Side-chain swaps in an antibody against a SWIB/MDM2 domain

The target is the SWIB/MDM2 domain of Arabidopsis thaliana zinc finger CCCH domain-containing protein 19.

Target sequence: SDETMEWASKELLDLVVHMRRGDRSFLPMLEVQTLLLAYIKRYNLRDPRRKSQVICDSRLQNLFGKSHVGHFEMLNLLDSHFLK

Starting antibody Fv, numbered sequentially along each chain: VH: QVQLVQSGAEVKKPGASVKVSCKAFGYTFTKVDMHWVRQAPGQGLEWVGWIDPESGNTNYAQKFQGRVTMTRDTSISTAYMELSRLRSDDTAVYYCARSEKLSFIMDIWGQGTMVTVSS VL: DIQMTQSPSSVSASVGDRVTIACRASESVQLLLNWYQQRPGKAPQLLIYAVFFHDSGVPSRFSGSGSGTDFTLTINSLQPEDFATYYCQQGLSRSPTFGGGTKLEIK

Backbone model:
């Protein structure tokens, strides 16, 4: 099925589908990173006291497993969400 | 209020050393990285290196390796940059700038220290 | 080191114009790209970080875009106070580097 053959984790696909209005087509890492930062900007998720930190909403908590993540940390954590 | 205040202008001869200070106010000095960036007259910005004030660990741009030493005194929230074997092309304004650890987002800068190297 | 190339080196524009400044990295810096504004005789000030995010107090007429190796700073509706030099800076490597700068002059 689509779930067992998907290019990304369920959590990453949830973000991608949300940002791309249902399109779940493969995106390379840099485009996923761009979508992620667009998401953070759209929902105003950056920590106003610490520019390197993001305050995760429920979707990003599901994706990263943390209530706060660093920008560099997010990029490293995304790698495990790409399935091959 | 968060600010960085640097030591005053220096005039040096070739072959001498200079030590510039940068005192931090309004935040916990040891929890934030300190960078040094220089700017020759009419030129762009050039990163010199950084120090982690908590550990004292440093990283220098290759161009300055062997000539620059960055230190700090945590008891007075002050970072130092010492540049040795000065030559005329070291003439520049030297800035300190802080960043959240390992972010490299330099959000607060000192006022700059002019270092002039002339015979 | 990652080389950062800015273009143009200078630009002259009128109040109200839209100005675009380009920054290119010699290799991918992903999205770890910052922009600084330096007014004459002053220290640089952070303008935009991580490509898209405004530092506190930065007007909405400034915007950043790009990814990987190619980045752009855009100023919509140029104001007299925007007369300055603009620098990009990559923050991916442990040896951050700056672009050569773009001097914006108001006609």
């Amino acid at each position: 099925s689509d779930e067992t053959m998907e290019w990304a984790s369920k959590e990453l696909l949830d973000l991608v589908v949300h940002m791309r209005r249902g399109d779940r087509s493969f995106l390379p890492m840099l485009e996923v990173q761009t979508l992620l930062l667009a998401y953070i900007k759209r929902y105003n998720l950056r920590d106003p006291r610490r520019k390197s930190q993001v305050i995760c909403d429920s979707r990003l908590q599901n994706l990263f497993g943390k209530s706060h993540v660093g920008h560099f940390e997010m990029l490293n954590l995304l790698d495990s969400h790409f399935l091959k | 209020q968060v600010q960085l205040v640097q030591s005053g202008a220096e005039v040096k001869k070739p072959g001498a050393s200079v030590k510039v200070s940068c005192k931090a106010f309004g935040y916990t000095f040891t929890k934030v990285d300190m960078h040094w960036v220089r700017q020759a007259p009419g030129q762009g910005l050039e990163w010199v290196g950084w120090i982690d004030p908590e550990s004292g660990n440093t990283n220098y741009a290759q161009k300055f390796q062997g000539r620059v030493t960055m230190t700090r005194d945590t008891s007075i929230s002050t970072a130092y940059m010492e540049l040795s074997r000065l030559r005329s092309d070291d003439t520049a304004v030297y800035y300190c700038a802080r960043s959240e650890k390992l972010s490299f987002i330099m959000d607060i800068w000192g006022q700059g220290t002019m270092v002039t190297v002339s015979s | 080191d990652i080389q950062m190339t800015q273009s143009p080196s200078s630009v002259s524009a009128s109040v109200g114009d839209r100005v675009t400044i380009a920054c290119r990295a010699s290799e991918s810096v992903q999205l770890l790209l910052n922009w600084y504004q330096q007014r004459p005789g002053k220290a640089p000030q952070l303008l935009i970080y991580a490509v898209f995010f405004h530092d506190s107090g930065v007007p909405s007429r400034f915007s950043g875009s790009g990814s990987g190796t190619d980045f752009t700073l855009t100023i919509n509706s140029l104001q007299p106070e925007d007369f300055a030099t603009y620098y990009c800076q990559q923050g991916l490597s442990r040896s951050p580097t700056f672009g050569g700068g773009t001097k914006l002059e108001i006609k």

All structures and outcomes here are computed predictions, not measurements.

Suppose we put glycine in place of VH Ser103 and tryptophan in place of VL Ala50. What happens to binding?

Prediction: It decreases sharply, so the starting design remains the current lead. The serine grazes target Ser52, and the alanine target Leu37 and His71. The variant cannot be placed reliably on the target, so there are no new contacts to explain the loss.

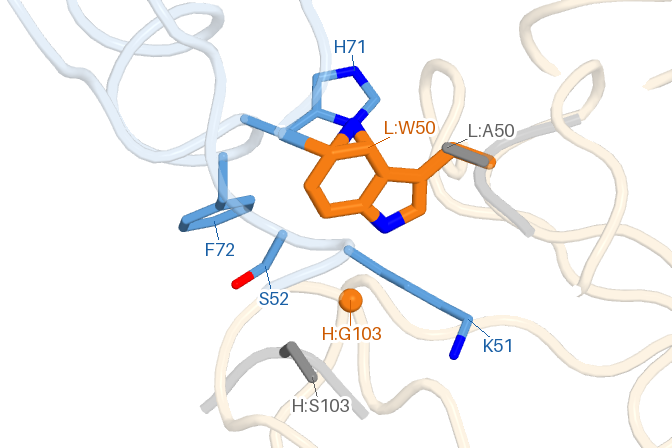
VL Ala50 to tryptophan and VH Ser103 to glycine, with old side chains gray, new ones orange, and target Lys51, Ser52, His71 and Phe72 blue. Each close-up shows one of several predicted models, with close polar atoms joined by dashes; only those that persist from model to model count as bonds in the text.

Does tyrosine in place of VH Val32, with valine in place of VL Leu31, weaken or strengthen the association?

Prediction: It strengthens it, and both swaps are kept. VL Val31 retains leucine's packing on target Gln33 and Leu37 and adds Leu75, suggesting that the shorter branched side chain fits better. VH Tyr32 brushes target Arg49, where valine had no lasting contact. Either swap could be responsible.

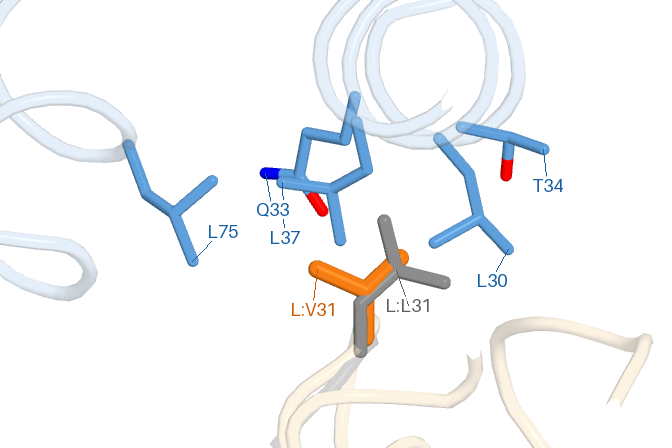
VL Leu31 to valine, near target Gln33, Leu37 and Leu75.

What verdict would you give asparagine in place of VL Tyr49 and glutamate in place of VL His54?

Prediction: Neutral; binding is about flat, and the current lead stands. Asparagine gives up the tyrosine's packing on target Arg46 and Lys51, while glutamate turns a faint contact with target Lys41 into a salt bridge. Loss and gain may cancel.

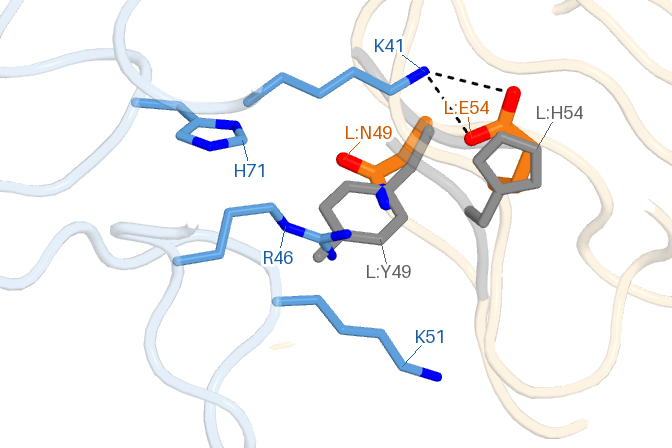
VL Tyr49 to asparagine and His54 to glutamate, with target Lys41, Arg46 and Lys51.

What happens to affinity with glutamate in place of VH Ile105 and glutamine in place of VL Tyr49?

Prediction: It falls steeply, and neither swap stays. Both old side chains rest against target Lys51. The glutamate only skims target Ser52, and the glutamine hydrogen-bonds to target Arg46. VH Asp107 also loses its salt bridge to that lysine, so stripping away the lysine's partners probably outweighs the new contacts.

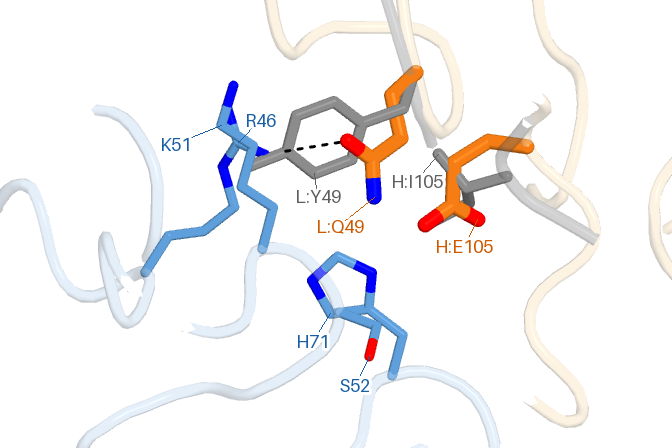
VL Tyr49 to glutamine and VH Ile105 to glutamate, with target Arg46, Lys51 and Ser52.

Assume aspartate goes in place of VH Leu102 and isoleucine in place of VL Phe52. Is binding expected to drop?

Prediction: No, it rises greatly, and this becomes the current lead. Isoleucine keeps the packing on target Leu37 and the backbone hydrogen bond to Lys41, and now lies against that lysine instead of target Thr34. Neither residue at VH 102 makes a stable contact in this step. A better fit at VL 52 is plausible, but is not tested alone.

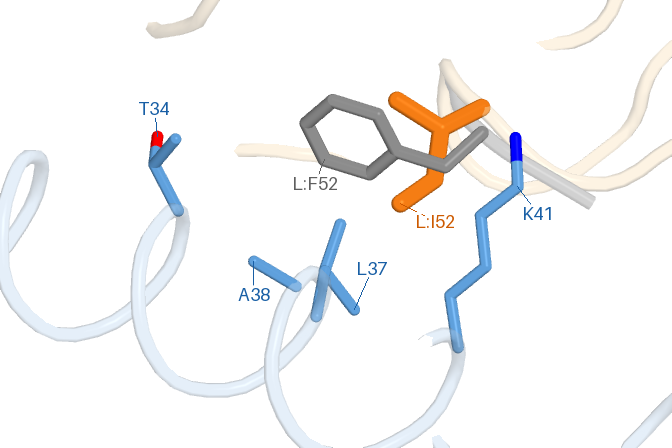
VL Phe52 to isoleucine, beside target Thr34, Leu37 and Lys41.

Now take tyrosine in place of VL Leu32 and aspartate in place of VL Tyr49. What happens to binding?

Prediction: It stays roughly put, and the pair is set aside. The new tyrosine covers target His71, Phe72 and Leu75, as leucine does. Aspartate trades packing on target Arg46 and Lys51 for a salt bridge to the arginine, which may compensate.

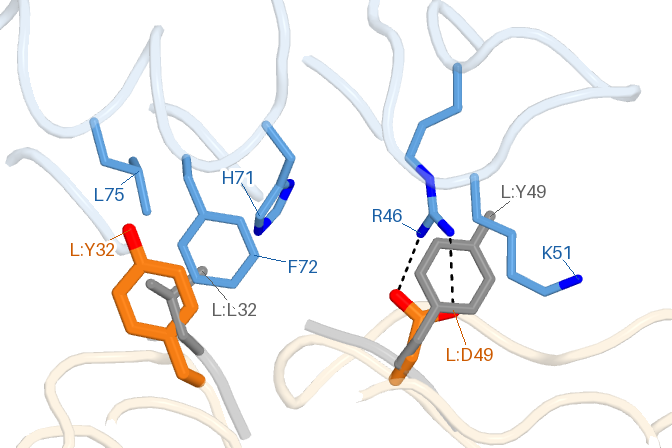
VL Leu32 to tyrosine and Tyr49 to aspartate, with target Arg46, Lys51, His71, Phe72 and Leu75.

Is the association weaker or stronger with threonine in place of VL Gln30 and histidine in place of VL Phe53?

Prediction: Much weaker, so the current lead holds. Threonine loses glutamine's hydrogen bond to target Gln33. Phenylalanine spans target Leu37, Ile40, Lys41 and Arg46, whereas the smaller, more polar histidine keeps only the arginine. Uncovering that hydrophobic patch is likely part of the cost.

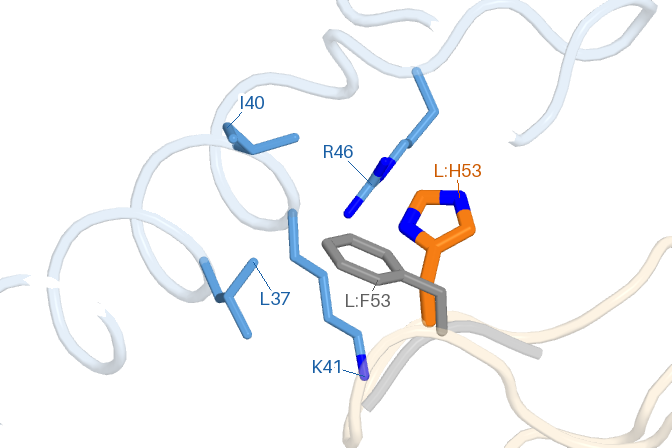
VL Phe53 to histidine, with target Leu37, Ile40, Lys41 and Arg46.

How would you judge threonine in place of VH Ser103 and valine in place of VL Ile52?

Prediction: Neutral; binding hardly moves, and neither is adopted. Threonine packs against target Phe72, where serine only grazes Ser52 and His71. Valine reproduces isoleucine's contacts with target Leu37 and Lys41, so either beta-branched side chain seems to serve.

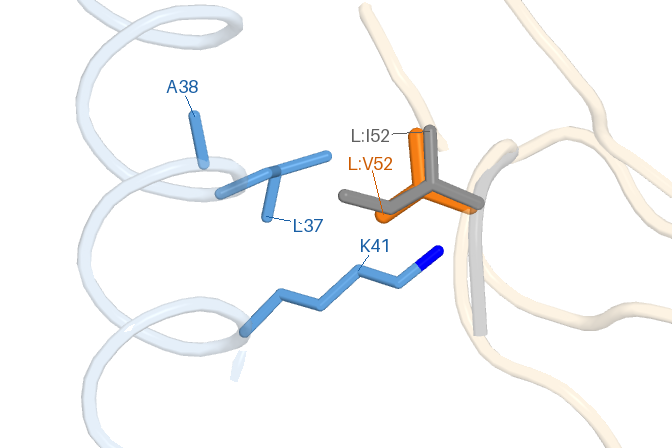
VL Ile52 to valine, near target Leu37, Ala38 and Lys41.

Where does affinity go with glutamate in place of VL Gly91 and tyrosine in place of VL Leu92?

Prediction: It holds about steady, leaving the current lead unchanged. Glutamate reaches target Phe72, which glycine does not, but tyrosine loses leucine's hold on the same ring. One contact may simply replace the other.

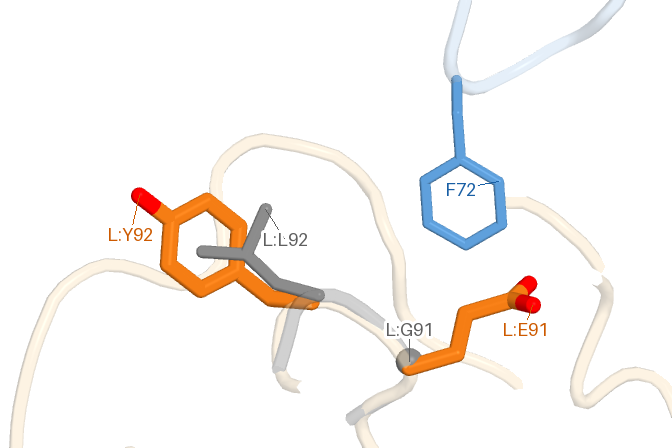
VL Gly91 to glutamate and Leu92 to tyrosine, with target Phe72.

Imagine proline in place of VH Glu100 and tyrosine in place of VL Ser28. Should we expect binding to drop?

Prediction: Yes, heavily, and both are discarded. The glutamate hydrogen-bonds to the backbone of target Lys51 and Ser52 and to that serine's side chain. Proline has no polar side chain to do this and merely rests on the serine, probably the main loss. At VL 28, only a glancing contact with target Leu30 disappears.

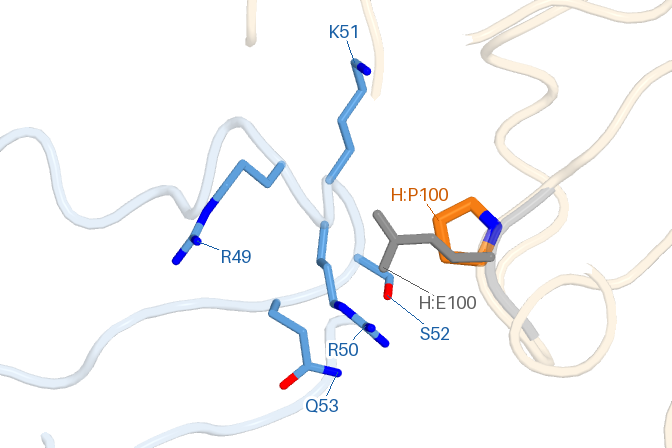
VH Glu100 to proline, beside target Arg50, Lys51 and Ser52.

Say we introduce glutamate in place of VH Asp107 and serine in place of VL Gln30. How does binding respond?

Prediction: It decreases, and the current lead stays. Glutamate preserves aspartate's salt bridge to target Lys51, though not its packing. Serine, like threonine earlier, seems too short to make glutamine's hydrogen bond to target Gln33.

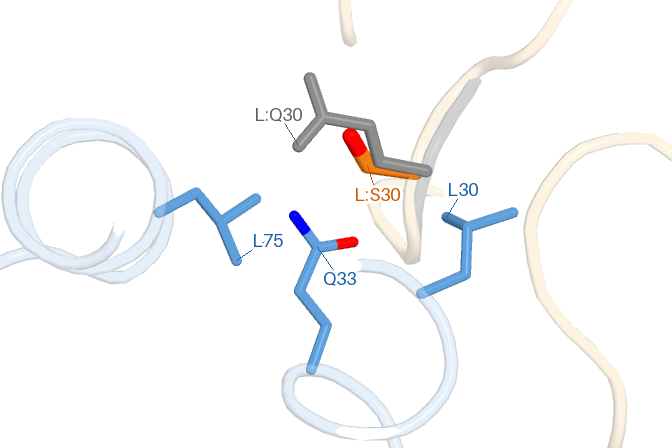
VL Gln30 to serine, with target Leu30, Gln33 and Leu75.

Do aspartate in place of VH Ser103 and leucine in place of VL Val31 loosen or tighten the association?

Prediction: They loosen it greatly and are dropped. Returning to leucine forfeits the contact with target Leu75. Aspartate goes beyond serine's light touch, packing against target Ser52 and hydrogen-bonding to the backbone of Phe72. Partly burying its charge could be costly, but the contacts do not readily explain so large a fall.

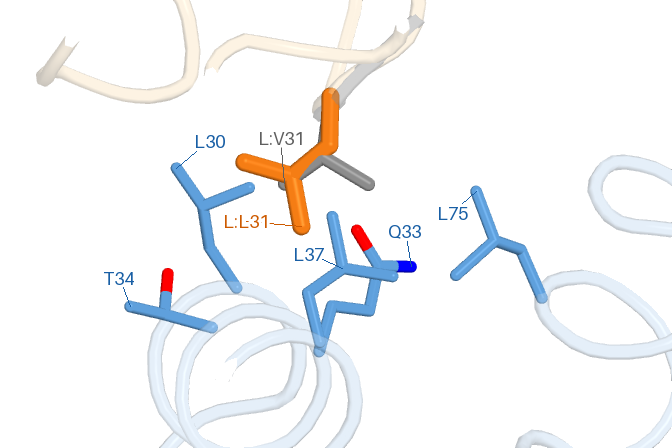
VL Val31 to leucine, near target Gln33, Leu37 and Leu75.

What is your verdict on tryptophan in place of VL Phe53 and phenylalanine in place of VL His54?

Prediction: Very unfavourable; binding goes far down, and neither is retained. Tryptophan loses target Leu37, and neighbouring VL Ile52 loses its packing and backbone hydrogen bond with target Lys41, as though the larger ring displaces the loop. VL 54 merely shifts a faint contact from that lysine to target Arg46.

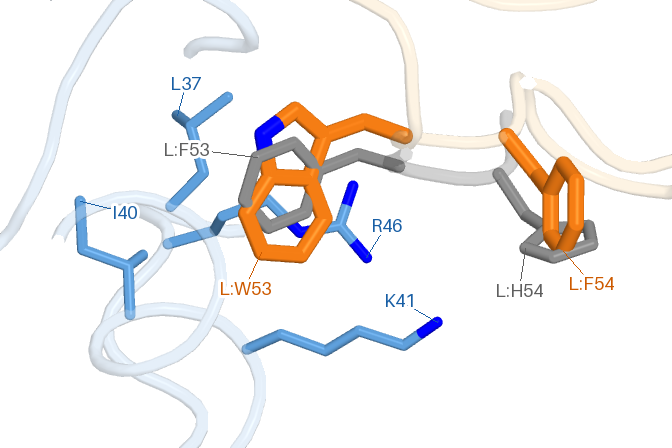
VL Phe53 to tryptophan and His54 to phenylalanine, with target Leu37, Ile40, Lys41 and Arg46.

What becomes of affinity with arginine in place of VH Phe104 and glutamate in place of VL Gly91?

Prediction: It rises, and both swaps join the current lead. Neither old residue engages the target consistently. Both new ones lie against target Phe72, and the glutamate hydrogen-bonds to His71 beside it. The same glutamate appeared in a neutral step, so the arginine, the retention of VL Leu92, or both may make the difference.

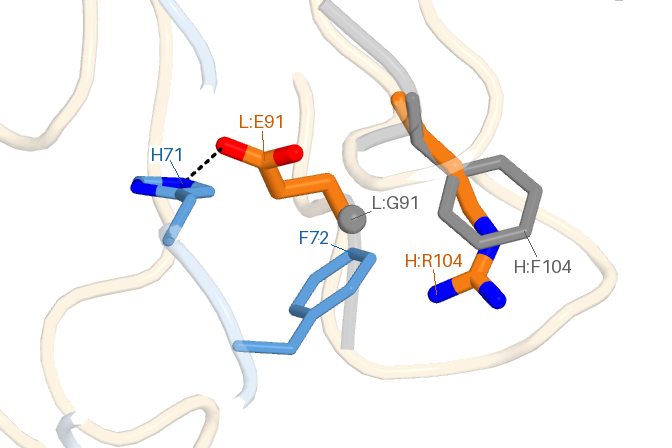
VL Gly91 to glutamate and VH Phe104 to arginine, with target His71 and Phe72.

Assume asparagine in place of VH Asp102 and methionine in place of VL Ile52. Is binding predicted to drop?

Prediction: Yes, it drops, so neither is carried forward. In the current lead, the aspartate now forms a salt bridge with target Arg50 and a hydrogen bond to Gln53. Uncharged asparagine makes neither, a plausible cause. Methionine keeps isoleucine's contacts with target Leu37 and Lys41.

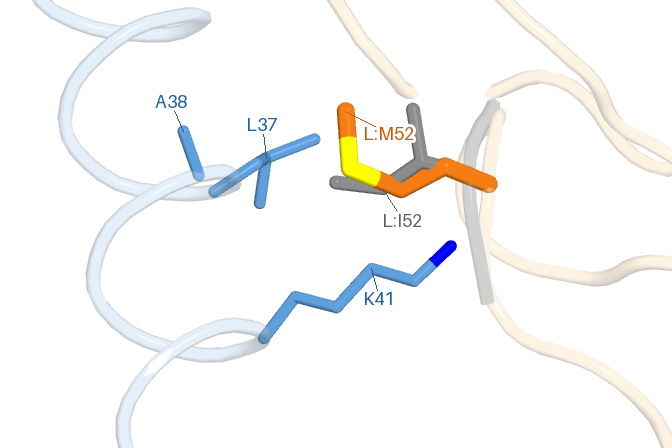
VL Ile52 to methionine, beside target Leu37, Ala38 and Lys41.

Suppose methionine in place of VL Ile52 comes with valine in place of VL Glu91. What happens to binding?

Prediction: It decreases, and the current lead stands. Valine cannot make glutamate's hydrogen bond to target His71 and scarcely reaches Phe72. Methionine again preserves isoleucine's contacts, but since both variants carrying it fare worse, it may share the blame.

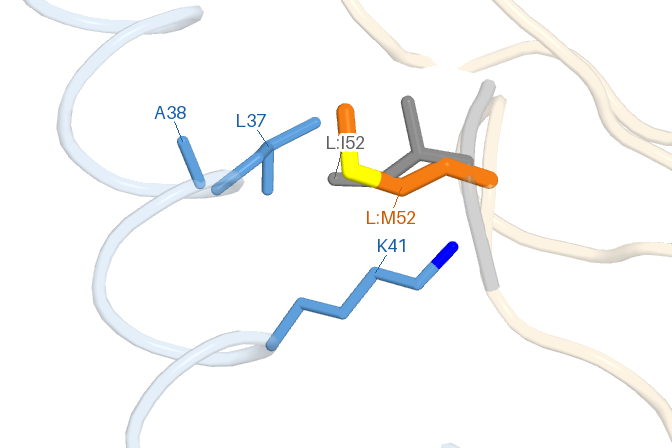
VL Ile52 to methionine, with target Leu37, Ala38 and Lys41.

The best design overall carries Tyr32, Asp102 and Arg104 in VH, and Val31, Ile52 and Glu91 in VL. It is predicted to bind far better than the start, through a confidently modelled interface.

Final sequence: VH: QVQLVQSGAEVKKPGASVKVSCKAFGYTFTKYDMHWVRQAPGQGLEWVGWIDPESGNTNYAQKFQGRVTMTRDTSISTAYMELSRLRSDDTAVYYCARSEKDSRIMDIWGQGTMVTVSS VL: DIQMTQSPSSVSASVGDRVTIACRASESVQVLLNWYQQRPGKAPQLLIYAVIFHDSGVPSRFSGSGSGTDFTLTINSLQPEDFATYYCQQELSRSPTFGGGTKLEIK

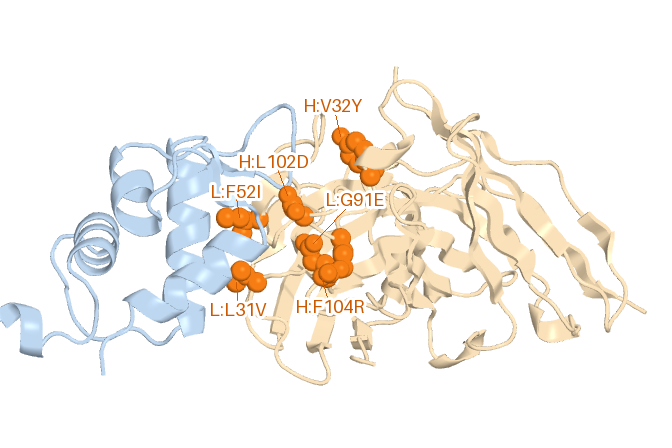
The final complex, target pale blue and binder pale orange, with side chains that differ from the start as orange spheres.

So what does this target want from a binder? At its basic loop, the predictions favour acidic partners: VH Glu100 for hydrogen bonds to target Lys51 and Ser52, VH Asp102 for target Arg50, and VH Asp107 and VL Asp55 for the lysine's charge. VH Ile105 and VL Tyr49 pack around that lysine, although the tyrosine appears replaceable in some pairings.

Along the target helix spanning Gln33 to Lys41, they favour compact, branched hydrophobic side chains at VL 31 and 52, phenylalanine at VL 53, and the hydrogen-bonding reach of glutamine at VL 30. Around target His71 and Phe72, they favour packing from VL Leu32 and VH Arg104, with a hydrogen bond from VL Glu91.

Because the swaps come in pairs, each preference is an inference. With that caution, the predictions argue against proline at VH 100, acids at VH 103 or 105, short side chains at VL 30, and histidine or tryptophan at VL 53.